# Edits to a minibinder against the RRM domain of U1 small nuclear ribonucleoprotein A

The starting design is a 65-residue minibinder that lays two helices against the RNA recognition motif (RRM) domain of human U1 small nuclear ribonucleoprotein A. All structures and binding outcomes here are computed predictions, not measurements.

Target sequence: HTIYINNLNEKIKKDELKKSLYAIFSQFGQILDILVSRSLKMRGQAFVIFKEVSSATNALRSMQGFPFYDKPMRIQYAKT

Starting design: SELAELKDDLKIYQNLEKQVKKALKEAEAGDGSESIKRMIKNYKKQLKYIKKMIKQLKKEIKALQ

Folding the sequences together gives this model.
């Protein structure tokens, strides 16, 4: 029930990025948490944790390549 | 405060609307391929959702003022 997103705009501050991700992904269901790191390895990446697996599936299908701060999102199911 | 949080949310959705409108305009100027048509349909769907959220937030903000 977790999606992994990369290719996010690295110029956007952590708090703004989290709020914007909540705003657009909440349409697919209840979000338990969004994990964002500005570390060198984790920049431009986020995890969105949904309550329901179906929400994650719908989000991945609907938002693949969605323009977000001038960059298309790249979305995958998280391995764990 | 509740009002300040609603205003912050409104600003976030308004920024998203601007981004999607830009992407939609660029896609509509494209070559009309099936992949471009699918992008246009999805952008219009997302724009409709975003506009609905903006309308709801403006109504809630007005009710608190």
């Amino acid at each position: 029930h977790t999606i992994y997103i990369n290719n996010l705009n690295e110029k956007i501050k952590k708090d703004e990025l989290k709020k914007s991700l909540y705003a657009i992904f909440s349409q697919f269901g209840q979000i338990l948490d969004i994990l964002v790191s500005r570390s060198l390895k984790m920049r431009g990446q986020a995890f969105v944790i949904f309550k329901e697996v179906s929400s994650a599936t719908n989000a991945l299908r609907s938002m693949q390549g969605f323009p977000f701060y001038d960059k298309p999102m790249r979305i995958q199911y998280a391995k764990t | 405060s509740e009002l300040a949080e609603l205003k912050d949310d409104l600003k976030i959705y308004q920024n998203l609307e601007k981004q999607v409108k830009k992407a939609l305009k660029e896609a509509e100027a494209g070559d009309g391929s099936e992949s471009i048509k699918r992008m246009i349909k999805n952008y219009k769907k997302q724009l409709k959702y975003i506009k609905k959220m903006i309308k709801q937030l403006k109504k809630e903000i007005k009710a608190l003022q």

On the binder's first helix, Ile12 rests against target Lys19 and Ser20, while Leu16, Val20 and Ala23 cover target Phe68, Phe66 and Pro67, respectively. Binder Tyr13 and Gln19 hydrogen-bond to the target backbone at Ala23 and Tyr69, and binder Lys22 pairs with target Asp70. The second helix sets Asn42, Tyr43, Gln46, Tyr49 and Ile50 against a target surface that includes Ile24, Gln27, Ser62, Met63, Phe66 and Pro67. Each round edits the template, the best design so far, and is compared with it.

Round 1. Val20Ala ranks about level with the template and is not kept. In the first helix, the valine touches target Phe66. Alanine offers that ring less nonpolar surface, but the variant cannot be placed reliably, so whether the contact survives is unknown.

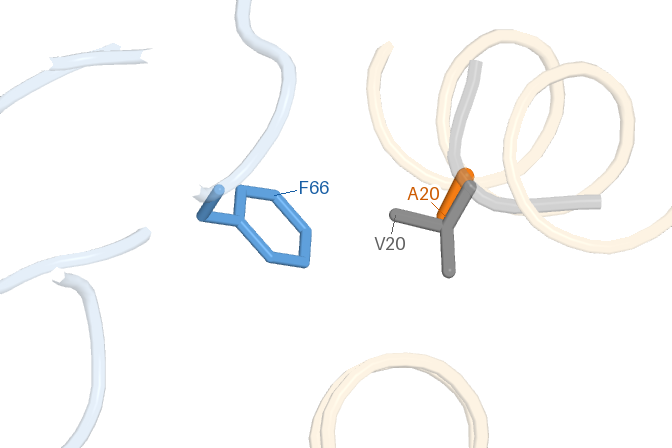
Val20Ala and target Phe66, with the old side chain gray, the new one orange and the target residue blue. In every panel, a dashed line is a polar contact in that particular model; the discussion ignores those that don't recur across predictions.

Round 2. Ile12Asp, Asn15Met and Lys22His together make a poorer predicted binder, and the template stands. These first-helix edits put a charge where isoleucine meets target Lys19 and Ser20, replace an asparagine that only grazes target Glu16 and Tyr69, and remove the lysine paired with target Asp70. Losing nonpolar contact or the salt bridge could be costly, but the new pose is uncertain and no edit is isolated.

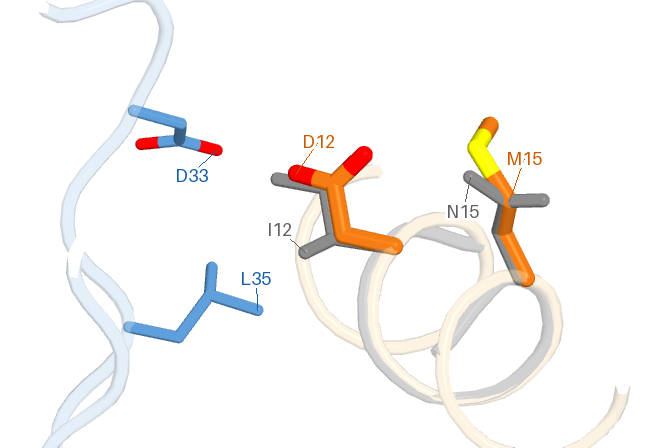
Ile12Asp and Asn15Met with target Asp33 and Leu35, the old binder overlaid on the new pose.

Round 3. With Lys11Arg, Gln14Lys and Glu28Gln, the design ranks higher and becomes the template. None of the three original first-helix residues holds a lasting contact with the target. Binder Arg11 now forms a salt bridge with target Glu16, although it also lies near the positive charge of target Lys19, while binder Lys14 and Gln28 remain unengaged. Arginine's long reach and broad charged group suit pairing with a carboxylate. That is a plausible source of the gain, but the credit belongs to the three edits jointly.

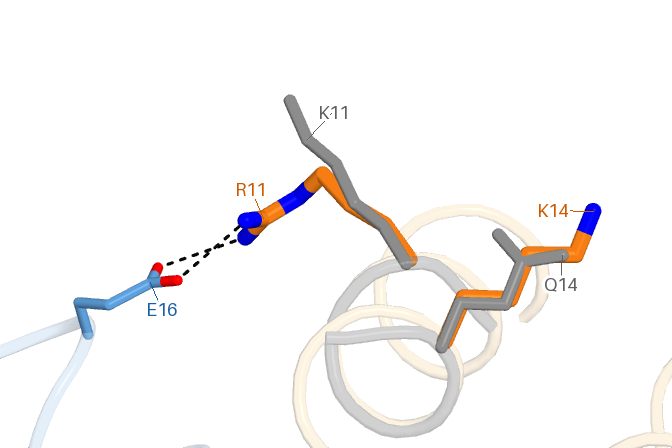
Lys11Arg and Gln14Lys with target Glu16.

Round 4. Asp8Tyr, Leu16Arg and Gln46Ile rank far lower and are discarded. In the template, binder Asp8 pairs with target Lys19, and binder Leu16 lies against target Phe68. From the second helix, Gln46 hydrogen-bonds to target Gln27 and touches target Met63 and Phe66. The variant has no dependable pose. Removing two polar partners while bringing a charge to a nonpolar patch probably accounts for the drop, in unknown proportions.

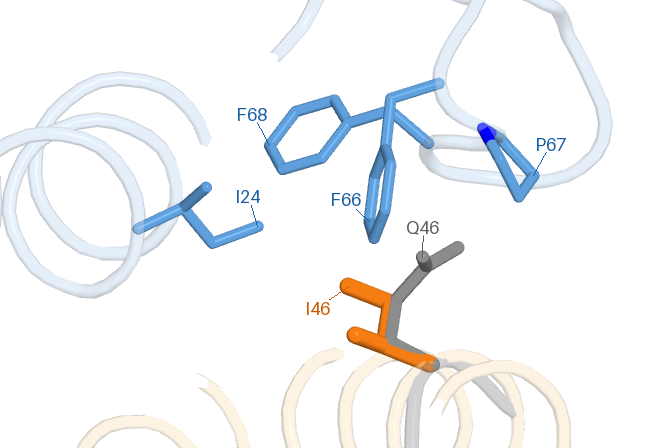
Gln46Ile with target Ile24, Phe66, Pro67 and Phe68, the old binder superimposed on the new pose.

Round 5. Asp8Lys, Arg11Ala and Ile50Phe give a poorer predicted binder, so none is retained. Binder Lys8 still touches target Lys19 but cannot form a salt bridge with it, and binder Ala11 loses the link to target Glu16. On the second helix, Phe50 meets target Phe66, whereas isoleucine meets target Ile24. Elsewhere, binder Glu5 and Asp9 pair with target Lys19, and binder Leu16 reaches target Ile24. These gains apparently fail to offset the losses, which also include binder Gln19's packing against target Tyr69, binder Lys22's bridge to target Asp70, and binder Tyr49's bond to the backbone of target Ala23.

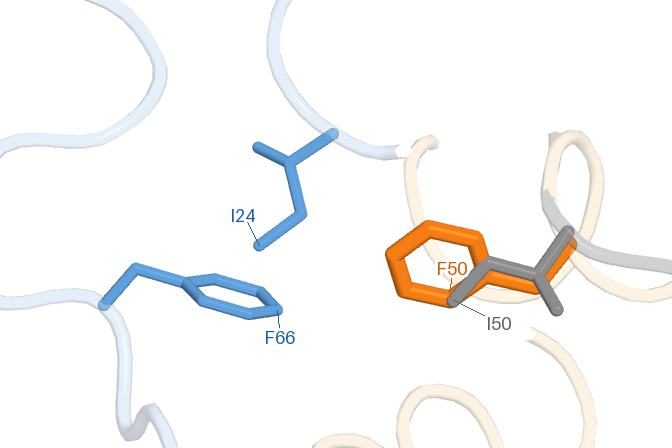
Ile50Phe with target Ile24 and Phe66.

Round 6. Leu16Phe with Gln19Trp leaves the ranking essentially unchanged, and the template stays. The original residues engage target Phe68 and Tyr69, but the edited binder sits differently. Its Phe16 lies among target Gln27, Phe28, Ser62, Met63 and Phe66, and its Trp19 rests on target Ser26 and Gln27. The tie therefore says little about whether these larger rings fit the original arrangement.

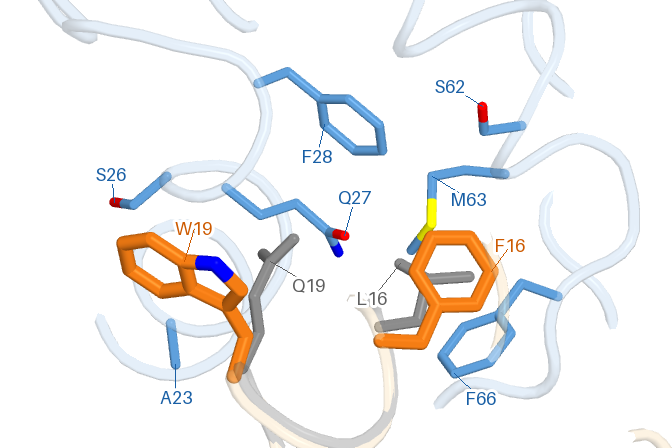
Leu16Phe and Gln19Trp with target residues including Ser26, Gln27, Phe28, Met63 and Phe66, the old binder overlaid on the new pose.

Round 7. Tyr49Phe is a comparable predicted binder and is not adopted. This second-helix tyrosine lies against target Ile24 and Gln27 and hydrogen-bonds to target Ser26 and the backbone of target Ala23. Phenylalanine keeps the packing but loses both bonds, suggesting that the ring matters more than its hydroxyl.

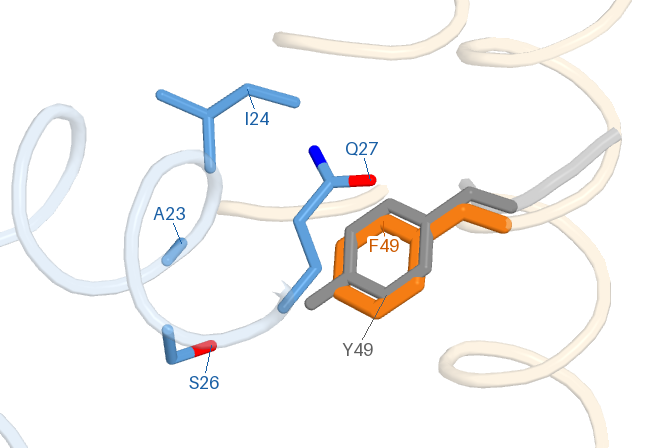
Tyr49Phe with target Ala23, Ile24, Ser26 and Gln27.

Round 8. Tyr49His ranks lower, and the tyrosine remains. No trustworthy placement emerges for the variant. Histidine's ring is smaller and more polar than that of tyrosine or phenylalanine, so it may cover target Ile24 and Gln27 less well.

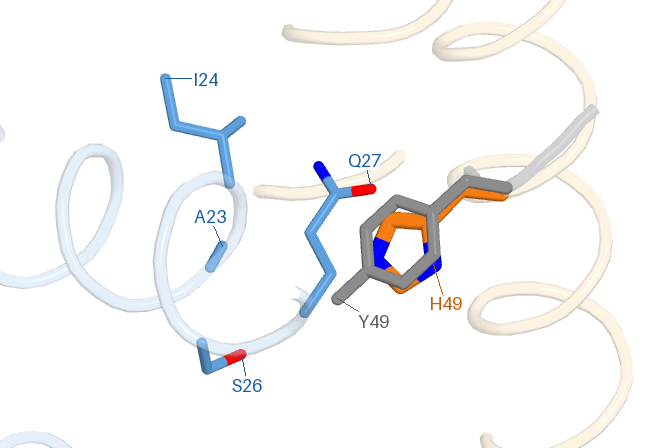
Tyr49His with target Ala23, Ile24, Ser26 and Gln27.

Round 9. Tyr49Thr yields a far poorer predicted binder and is set aside. Its pose is unresolved, but a short, branched side chain is unlikely to span the surface that tyrosine covers on target Ile24 and Gln27. Together with the previous two rounds, this points to a need for a large ring at binder position 49.

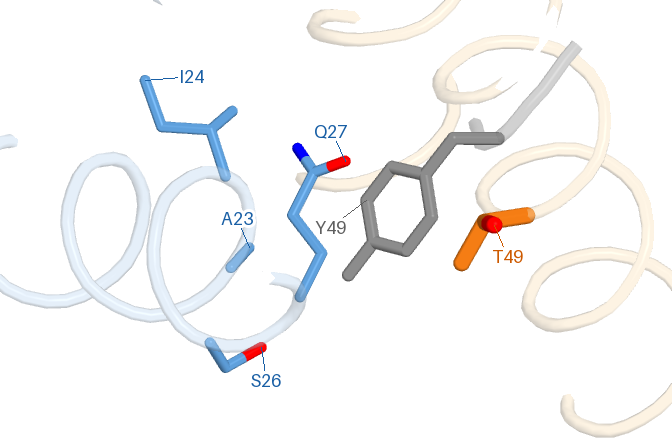
Tyr49Thr with target Ala23, Ile24, Ser26 and Gln27.

Round 10. Combining Gln19Tyr and Tyr49Ser sends the design far lower in rank, and neither edit is kept. Binder Gln19 ordinarily lies against target Tyr69 and bonds to its backbone, while the new contacts cannot be assigned with confidence. Serine, like threonine, removes the ring at binder position 49, which could be enough to explain the fall, though Gln19Tyr may contribute.

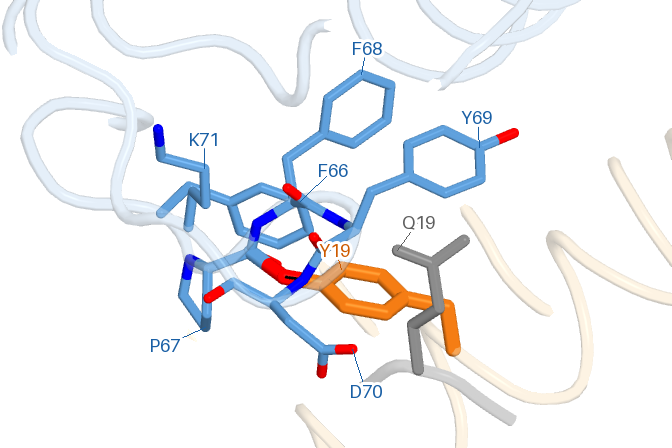
Gln19Tyr with the target stretch from Phe66 to Lys71.

Round 11. Ile12Lys is a poorer predicted binder than the template and is dropped. Isoleucine sits against target Lys19 and Ser20, whereas the lysine hydrogen-bonds to target Ser62 in a different pose. Repulsion from target Lys19 may play a part. However, the design carrying aspartate here in round 2 also ranks lower, so a preference for a nonpolar side chain would fit both results.

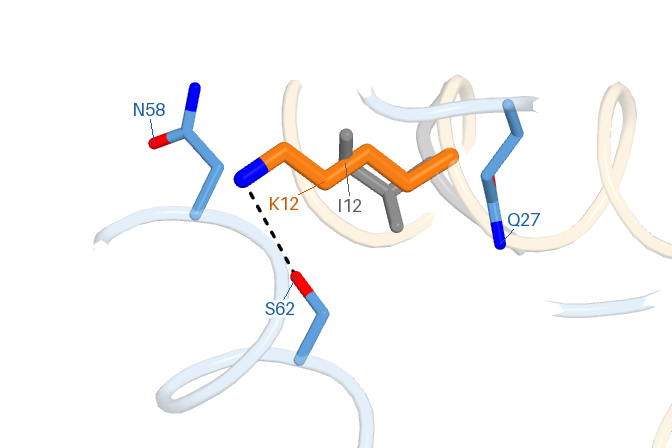
Ile12Lys with target Gln27, Asn58 and Ser62, the old binder superimposed on the new pose.

Round 12. Tyr43Phe and Tyr49Phe together rank lower, leaving the template in place. Both second-helix rings keep their packing, Phe43 against target Pro67 and Phe49 against target Ile24 and Gln27, but the hydrogen bonds of binder Tyr49 disappear. On the first helix, Ile12 and Gln19 lose their packing against target Lys19 and Tyr69, and Lys22 loses its bridge to target Asp70. Since Tyr49Phe alone is neutral, the cost appears to come from adding Tyr43Phe, either by itself or through the combination.

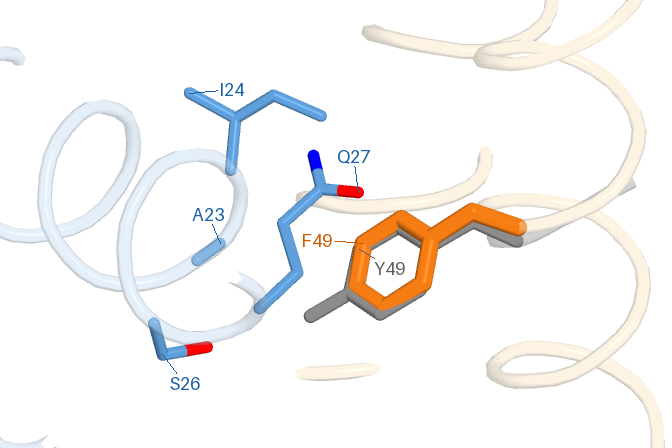
Tyr49Phe, one of this round's edits, with target Ala23, Ile24, Ser26 and Gln27.

Round 13. Arg11Tyr, Leu16Tyr and Val20Tyr produce a much poorer predicted binder and are not carried forward. They remove the charge that pairs with target Glu16 and put bulky, hydroxyl-bearing rings where aliphatic side chains meet target Phe68 and Phe66. Crowding is a reasonable guess, but there is no reliable pose to confirm it.

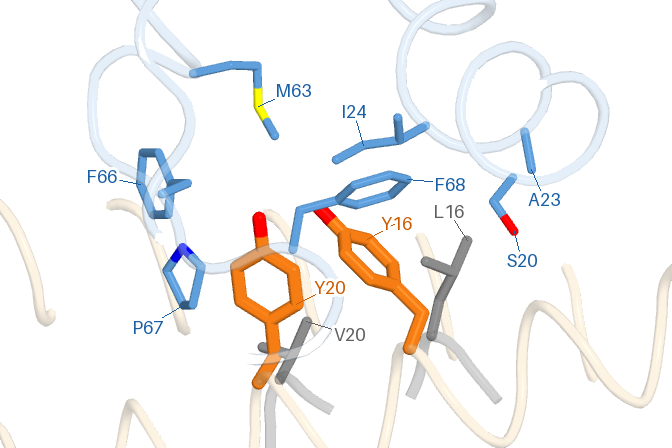
Leu16Tyr and Val20Tyr with target residues including Ile24, Met63, Phe66 and Phe68.

Round 14. Asp9Glu ranks higher and enters the template. The edit lengthens an acidic first-helix side chain by one methylene group. Neither residue makes a persistent contact with the target, so the contacts do not explain the gain. Glutamate's greater tendency to form helices is one possible reason.

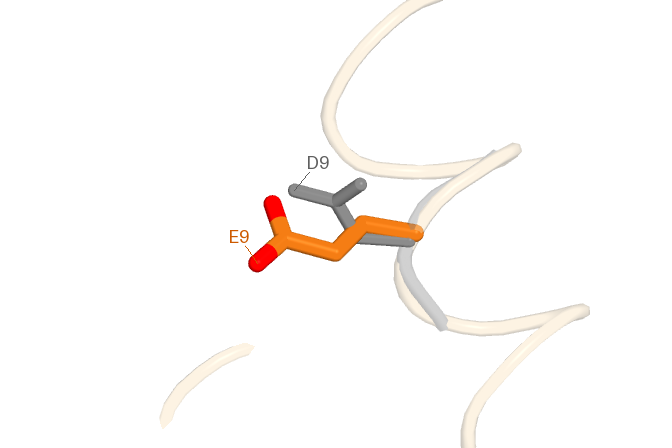
Asp9Glu, with no target residue near enough to be drawn.

Round 15. Tyr43Ile with Met53Gln makes a better predicted binder, and both second-helix edits are kept. In the template, binder Tyr43 lies against target Phe66 and Pro67, whereas isoleucine only brushes that phenylalanine. Binder position 53 has no stable target contact before or after. The contacts offer no clear reason for the gain and the edits cannot be separated, but a ring at binder position 43 appears dispensable in this setting.

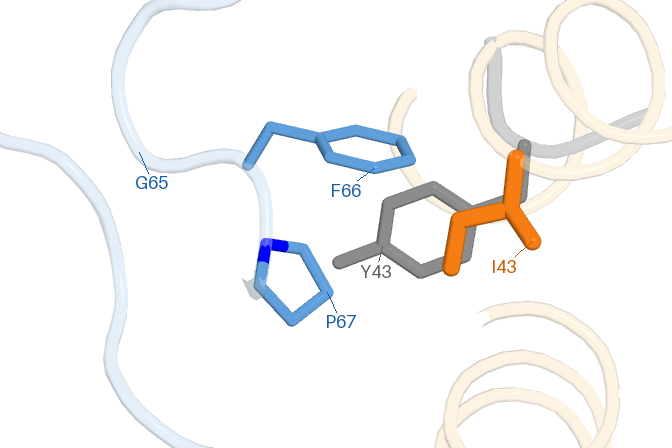
Tyr43Ile with target Gly65, Phe66 and Pro67.

The best design overall is that of round 15, carrying Asp9Glu, Lys11Arg, Gln14Lys, Glu28Gln, Tyr43Ile and Met53Gln. It ranks far higher than the starting design, and its interface is predicted with confidence.

Final design: SELAELKDELRIYKNLEKQVKKALKEAQAGDGSESIKRMIKNIKKQLKYIKKQIKQLKKEIKALQ

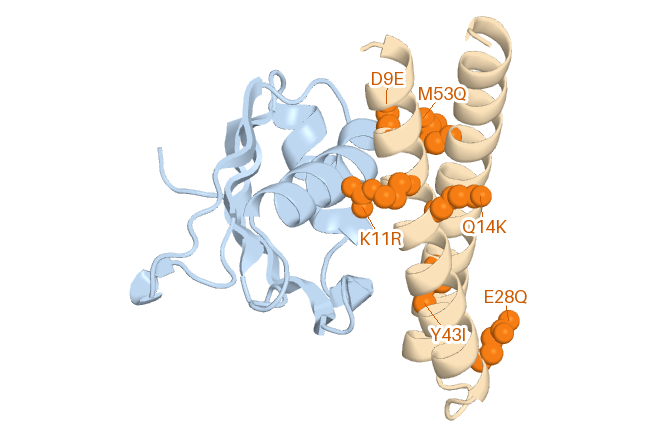
The final complex, with the target pale blue, the binder pale orange and side chains that differ from the start as orange spheres.

Against this target, the predictions favor an aliphatic core, with binder Ile12, Leu16, Val20, Ala23 and Ile50 meeting target Lys19, Phe68, Phe66, Pro67 and Ile24, respectively. The clearest preference is for tyrosine or phenylalanine at binder position 49, over target Ile24 and Gln27. Around this core, the best design hydrogen-bonds through Tyr13 to target Ala23, Asn15 and Gln19 to target Tyr69, Asn42 to target Ser62, and Gln46 to target Gln27. Binder Asp8, Arg11 and Lys22 complement the charges of target Lys19, Glu16 and Asp70, although none of these pairs is tested alone. The predictions disfavor small polar residues at binder position 49, a charge at position 12, and combined edits that remove salt bridges while adding charge or bulk to the core. They favor preserving that core and refining the positions around it.